The target is ribonuclease VapC from Actinomycetes, a member of a family of bacterial toxins that cleave RNA. Its binding site is mostly helical, a hydrophobic patch bordered by polar and charged side chains.

Target sequence: MIYLLDTSGLVRLLRDPKLQSAWHDAIDAGAIASCYVQRTEFLYNARNRREYDEIAEMFSDLYPDAAVPKNAGRWVSAVQHRMAQAGEHRRASAVHLVIAATAAHHGLTVLHDDADYSTVARHASDLNEHNIHDVV

Starting minibinder, 67 residues: QEGEIRRVNILAARAYHEAMRIGLSVEKGEEIMEMLLAIEDDEELTRAYEEVMEELAEEYERRMAAQ

All structures and binding effects described here are computed, not measured in a laboratory. Each design makes one edit to the incumbent, the best binder so far.

What happens on changing arginine 6 to isoleucine?

Prediction: Computed binding stays about level. In the binder's opening loop, Arg6 lies against target Arg47 despite their shared positive charge. Isoleucine removes that repulsion but also most of the contact, and the effects may cancel. The start remains the incumbent.

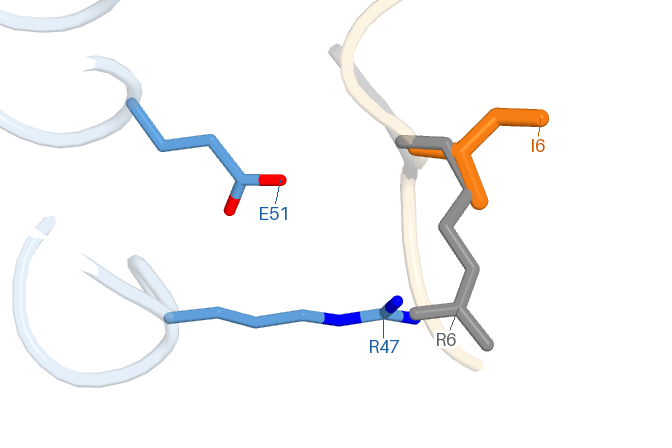
Arginine 6 to isoleucine, with the old side chain gray, the new one orange, and target Arg47 and Glu51 blue. The close-ups each come from a single predicted structure, whose polar contacts are dashed; only those that persist from model to model count as bonds in the text.

How does glutamine 67 to arginine fare?

Prediction: Predicted affinity is essentially unchanged. Neither side chain holds a lasting contact with the target from this end of the binder, and the edit is dropped.

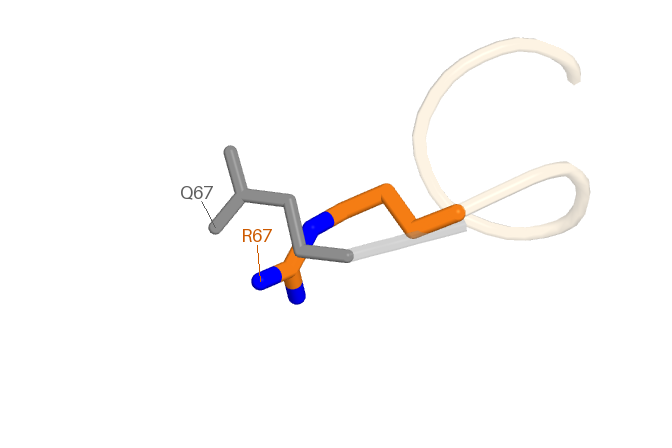
Glutamine 67 to arginine, with no target residue close enough to draw.

What does glycine 3 to phenylalanine do?

Prediction: The design ties with the incumbent in silico and is set aside. Gly3, in the loop, grazes target Val11 and Arg15, while the much larger ring only brushes target Arg12.

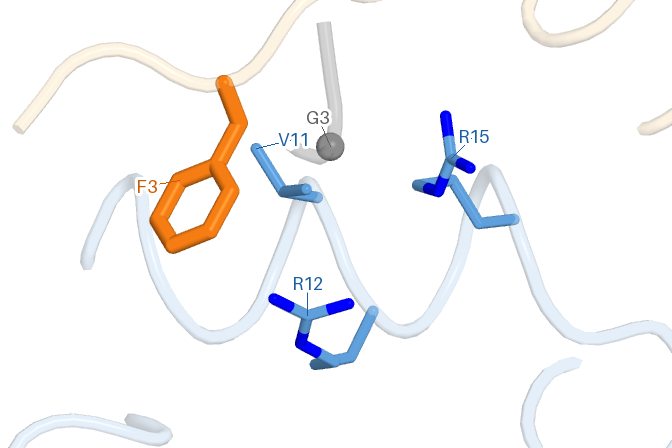
Glycine 3 to phenylalanine, near target Val11, Arg12 and Arg15.

What about leucine 37 to isoleucine?

Prediction: Computed binding hardly moves, so leucine stays. From the binder's second helix, Leu37 makes only glancing contact with target Pro17, and losing it appears to cost little.

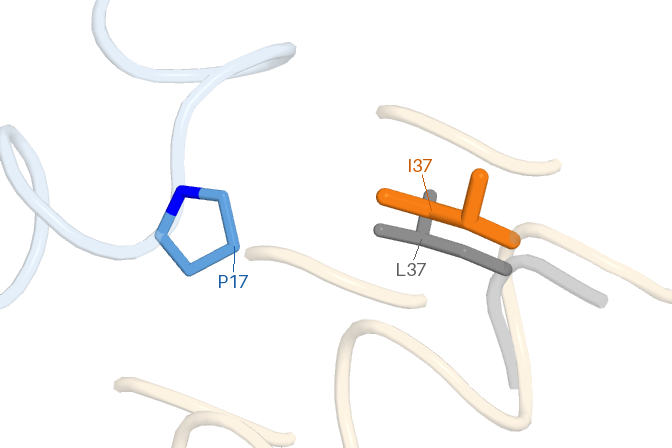
Leucine 37 to isoleucine, near target Pro17.

What follows from asparagine 9 to aspartate?

Prediction: The edit is predicted to weaken binding and is rejected. Asn9, in the first helix, rests against target Leu14. A charge may be unwelcome beside that hydrocarbon, but the variant cannot be placed reliably on the target, so the cause is uncertain.

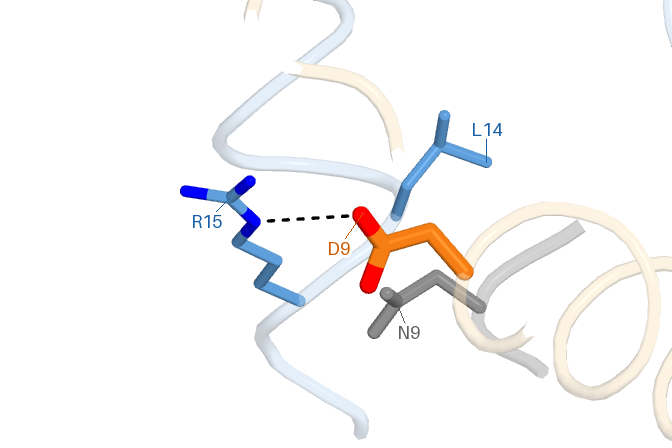
Asparagine 9 to aspartate, with target Leu14 and Arg15.

How does asparagine 9 to threonine compare with the incumbent?

Prediction: It underperforms in silico, and Asn9 keeps its place against target Leu14. Threonine is neutral, so charge alone cannot explain both losses. The modelled complex is again too uncertain to show new contacts.

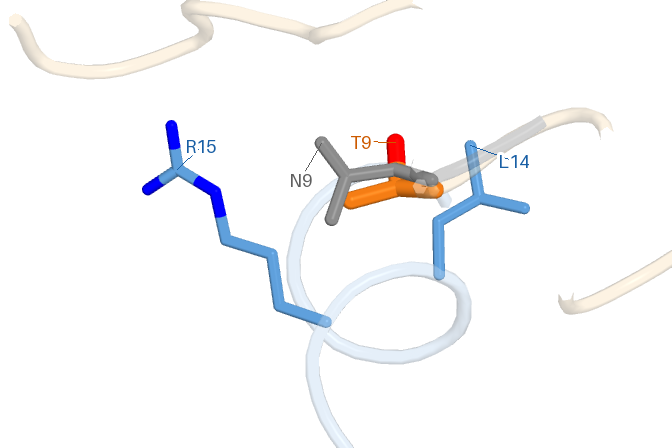
Asparagine 9 to threonine, with target Leu14 and Arg15.

What is the effect of isoleucine 5 to phenylalanine?

Prediction: Predicted affinity holds steady. Ile5 reaches from the loop to target Val11, Leu14, Arg15 and Phe42. The ring keeps target Phe42 and trades the others for Asn45 and Ile55, apparently an even exchange of packing. Isoleucine stays.

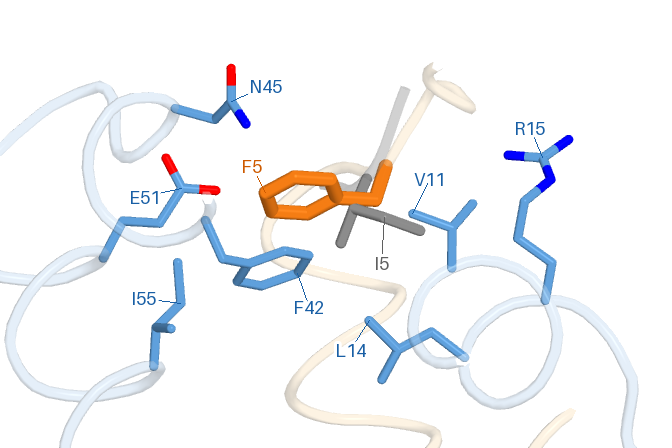
Isoleucine 5 to phenylalanine, among target Val11, Leu14, Arg15, Phe42, Asn45 and Ile55.

What does glutamate 2 to proline do?

Prediction: Computed binding goes up, making this design the incumbent. Glu2 has no settled partner, whereas Pro2 lies against target Thr7, Phe42 and Asn45, plausibly anchoring the loop with its rigid, nonpolar ring. Binder Asn9 also gains a hydrogen bond to the backbone of target Leu14.

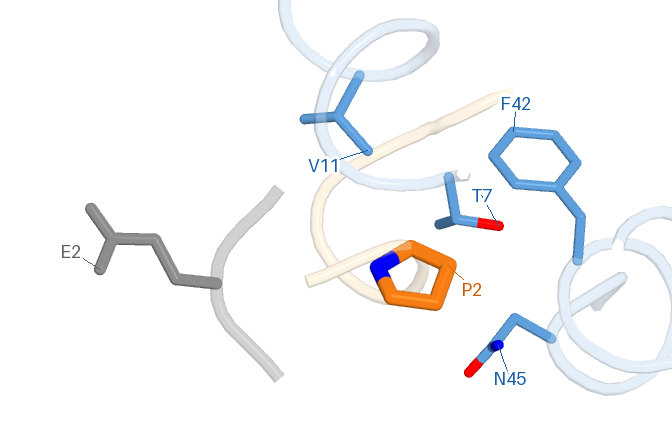
Glutamate 2 to proline, with the old binder laid onto the new pose beside target Thr7, Val11, Phe42 and Asn45.

How does valine 8 to glycine fare?

Prediction: The design outperforms the incumbent in silico and replaces it. Neither residue at this first-helix position makes steady contact with the target, and binder Arg7 even loses a backbone hydrogen bond with target Glu51. The contacts do not explain the gain.

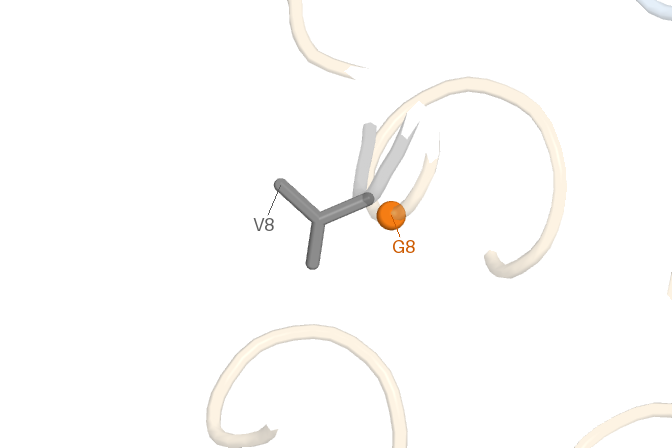
Valine 8 to glycine, with no target residue near enough to show.

What happens on changing methionine 20 to asparagine?

Prediction: Predicted affinity is about the same. Both side chains lean from the first helix onto target His24. Asparagine adds a hydrogen bond to target Asp28, which may only repay the cost of shedding water. Methionine is retained.

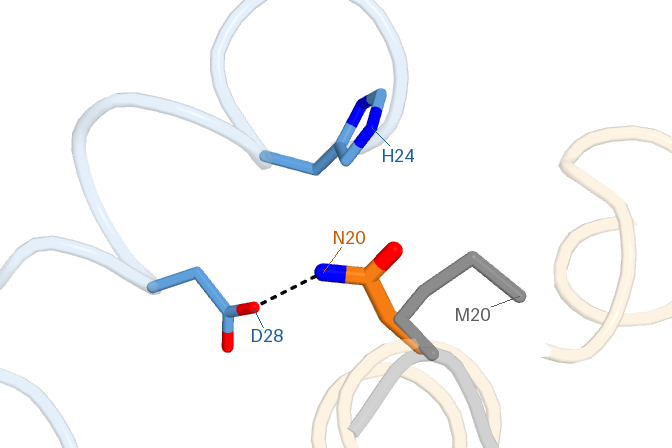
Methionine 20 to asparagine, with target His24 and Asp28.

What about isoleucine 5 to threonine?

Prediction: Computed binding goes down sharply, and the edit is discarded. Threonine keeps target Phe42 but loses Val11, Leu14, Arg15 and a backbone hydrogen bond to Arg47. Binder Pro2 also slips off target Phe42 and Asn45. A small polar residue probably cannot cover this patch as isoleucine or phenylalanine can.

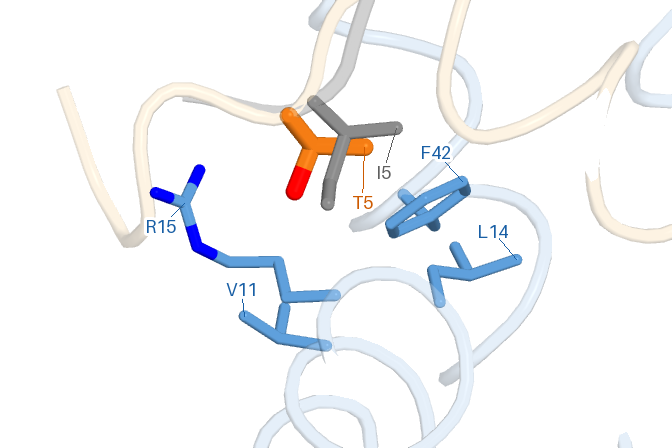
Isoleucine 5 to threonine, facing target Val11, Leu14, Arg15 and Phe42.

What follows from proline 2 to tyrosine?

Prediction: The two designs perform alike in silico, so proline stays. Tyrosine retains target Phe42 and Asn45 while giving up Thr7 and Val11. This suggests that packing on that surface matters more than proline's particular rigidity.

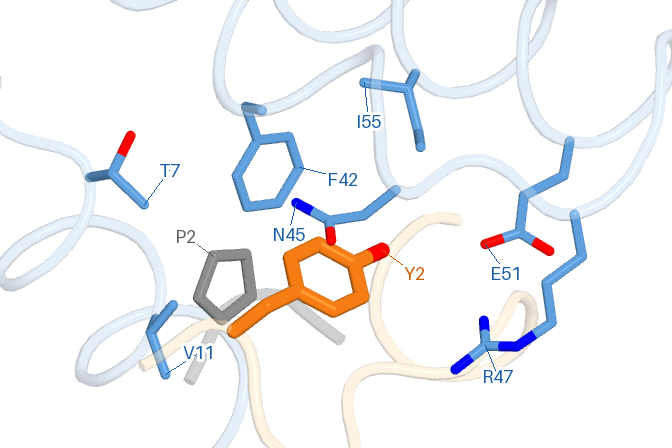
Proline 2 to tyrosine, with target residues including Thr7, Val11, Phe42 and Asn45.

What is the effect of arginine 14 to isoleucine?

Prediction: Little change in binding is predicted. Arg14, in the first helix, lies along target Glu57 and Met58 and forms a salt bridge with the glutamate. Isoleucine keeps only target Met58, which suggests that the bridge adds little net benefit. The incumbent stands.

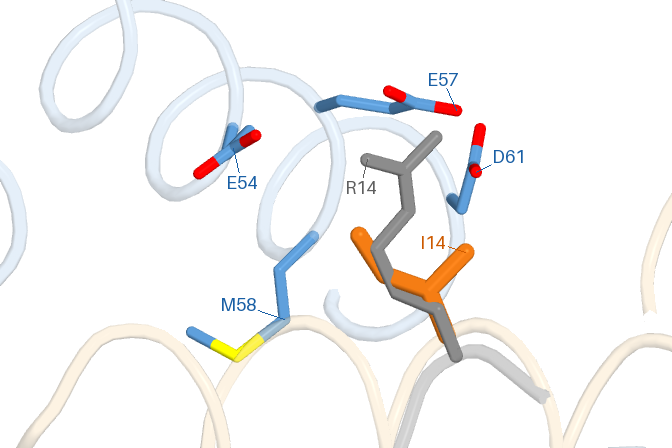
Arginine 14 to isoleucine, opposite target Glu54, Glu57, Met58 and Asp61.

What does arginine 6 to histidine do?

Prediction: Predicted affinity decreases, and arginine stays. Histidine scarcely reaches target Arg47, against which Arg6 rests. Isoleucine gives up the same contact without penalty in the starting binder, so this loss alone does not explain the result.

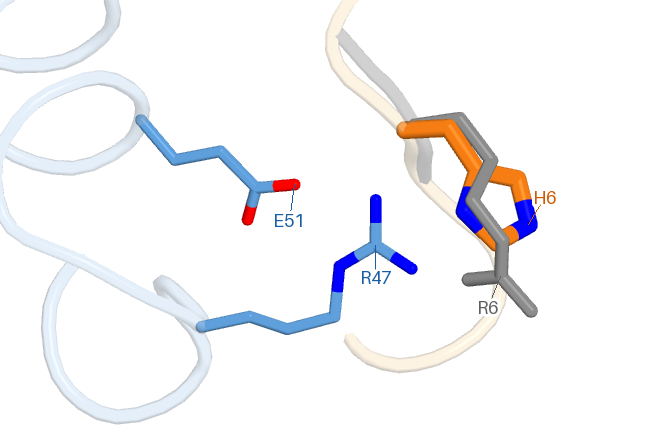
Arginine 6 to histidine, near target Arg47 and Glu51.

How does tyrosine 16 to glutamine fare?

Prediction: The edit is predicted to strengthen binding greatly, and the design becomes the incumbent. Tyr16, in the first helix, lies across target Gln20, Ser21 and His24 without hydrogen bonding. Glutamine fits against target Pro17 and Gln20 and hydrogen bonds to the Pro17 backbone and to Ser21. Binder His17 also gains a hydrogen bond to target Asp28. A slim amide that both donates and accepts hydrogen bonds seems to suit this polar stretch better than a bulky ring.

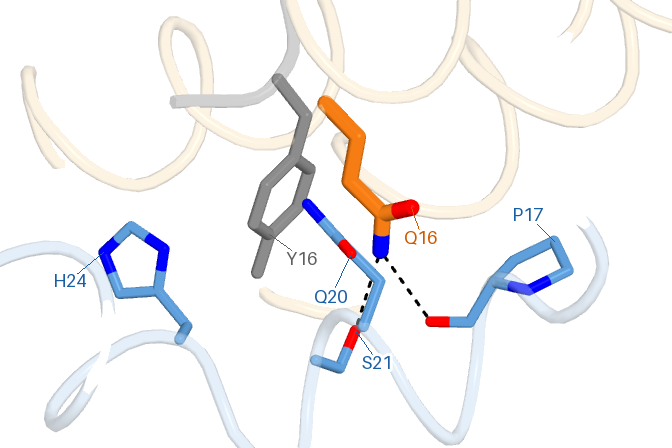
Tyrosine 16 to glutamine, with target Pro17, Gln20, Ser21 and His24.

What happens on changing glycine 8 to alanine?

Prediction: Computed binding remains level, and glycine is kept. Neither residue engages the target. Since alanine matches glycine and valine trails it, a small side chain may help the binder's own local geometry.

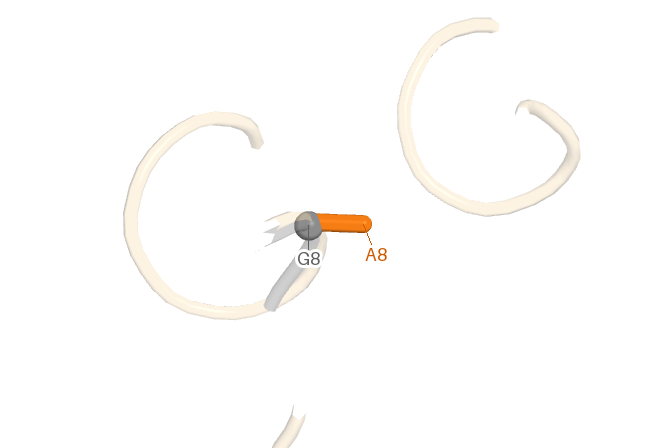
Glycine 8 to alanine, with no target residue within drawing range.

What about methionine 20 to aspartate?

Prediction: The design underperforms in silico by a wide margin and is rejected. Met20 touches target Ser21 and His24, but aspartate keeps only the latter, and binder His17 loses its hold on target His24 and Asp28. Similarly sized, neutral asparagine is tolerated in an earlier incumbent, so repulsion from target Asp28 is a likely cause.

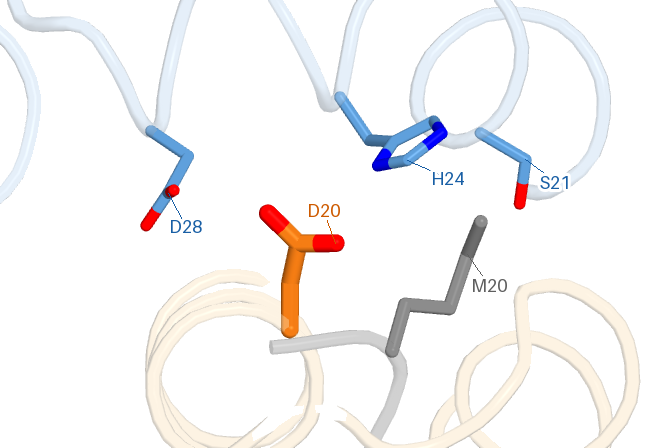
Methionine 20 to aspartate, with target Ser21, His24 and Asp28.

The best design overall carries glutamate 2 to proline, valine 8 to glycine and tyrosine 16 to glutamine, and it far outperforms the start in silico.

Its sequence: QPGEIRRGNILAARAQHEAMRIGLSVEKGEEIMEMLLAIEDDEELTRAYEEVMEELAEEYERRMAAQ

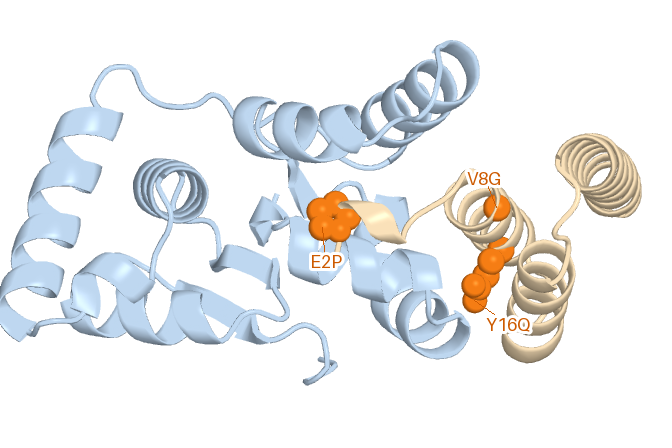
The whole final complex, with the target pale blue, the binder pale orange and side chains that differ from the start as orange spheres.

What does this target want from a binder?

The predictions favor nonpolar cover for the patch around target Leu14 and Phe42. That means a sizeable hydrophobic residue at binder position 5, isoleucine or phenylalanine, and a ring at position 2, proline or tyrosine. Binder Ile10 also sits on this patch in the confidently modelled final complex, though no edit tests it.

Around the patch, the predictions favor neutral amides, with binder Asn9 hydrogen bonding to the backbone of target Leu14, and binder Gln16 to target Ser21 and the Pro17 backbone. Position 20 accepts uncharged methionine or asparagine, and position 8 does best when small. Salt bridges line the interface, although the one from binder Arg14 appears dispensable.

The binder choices to avoid, on these predictions, are above all threonine at position 5, a negative charge at 20 and tyrosine at 16, followed by aspartate or threonine at 9, histidine at 6, glutamate at 2 and valine at 8.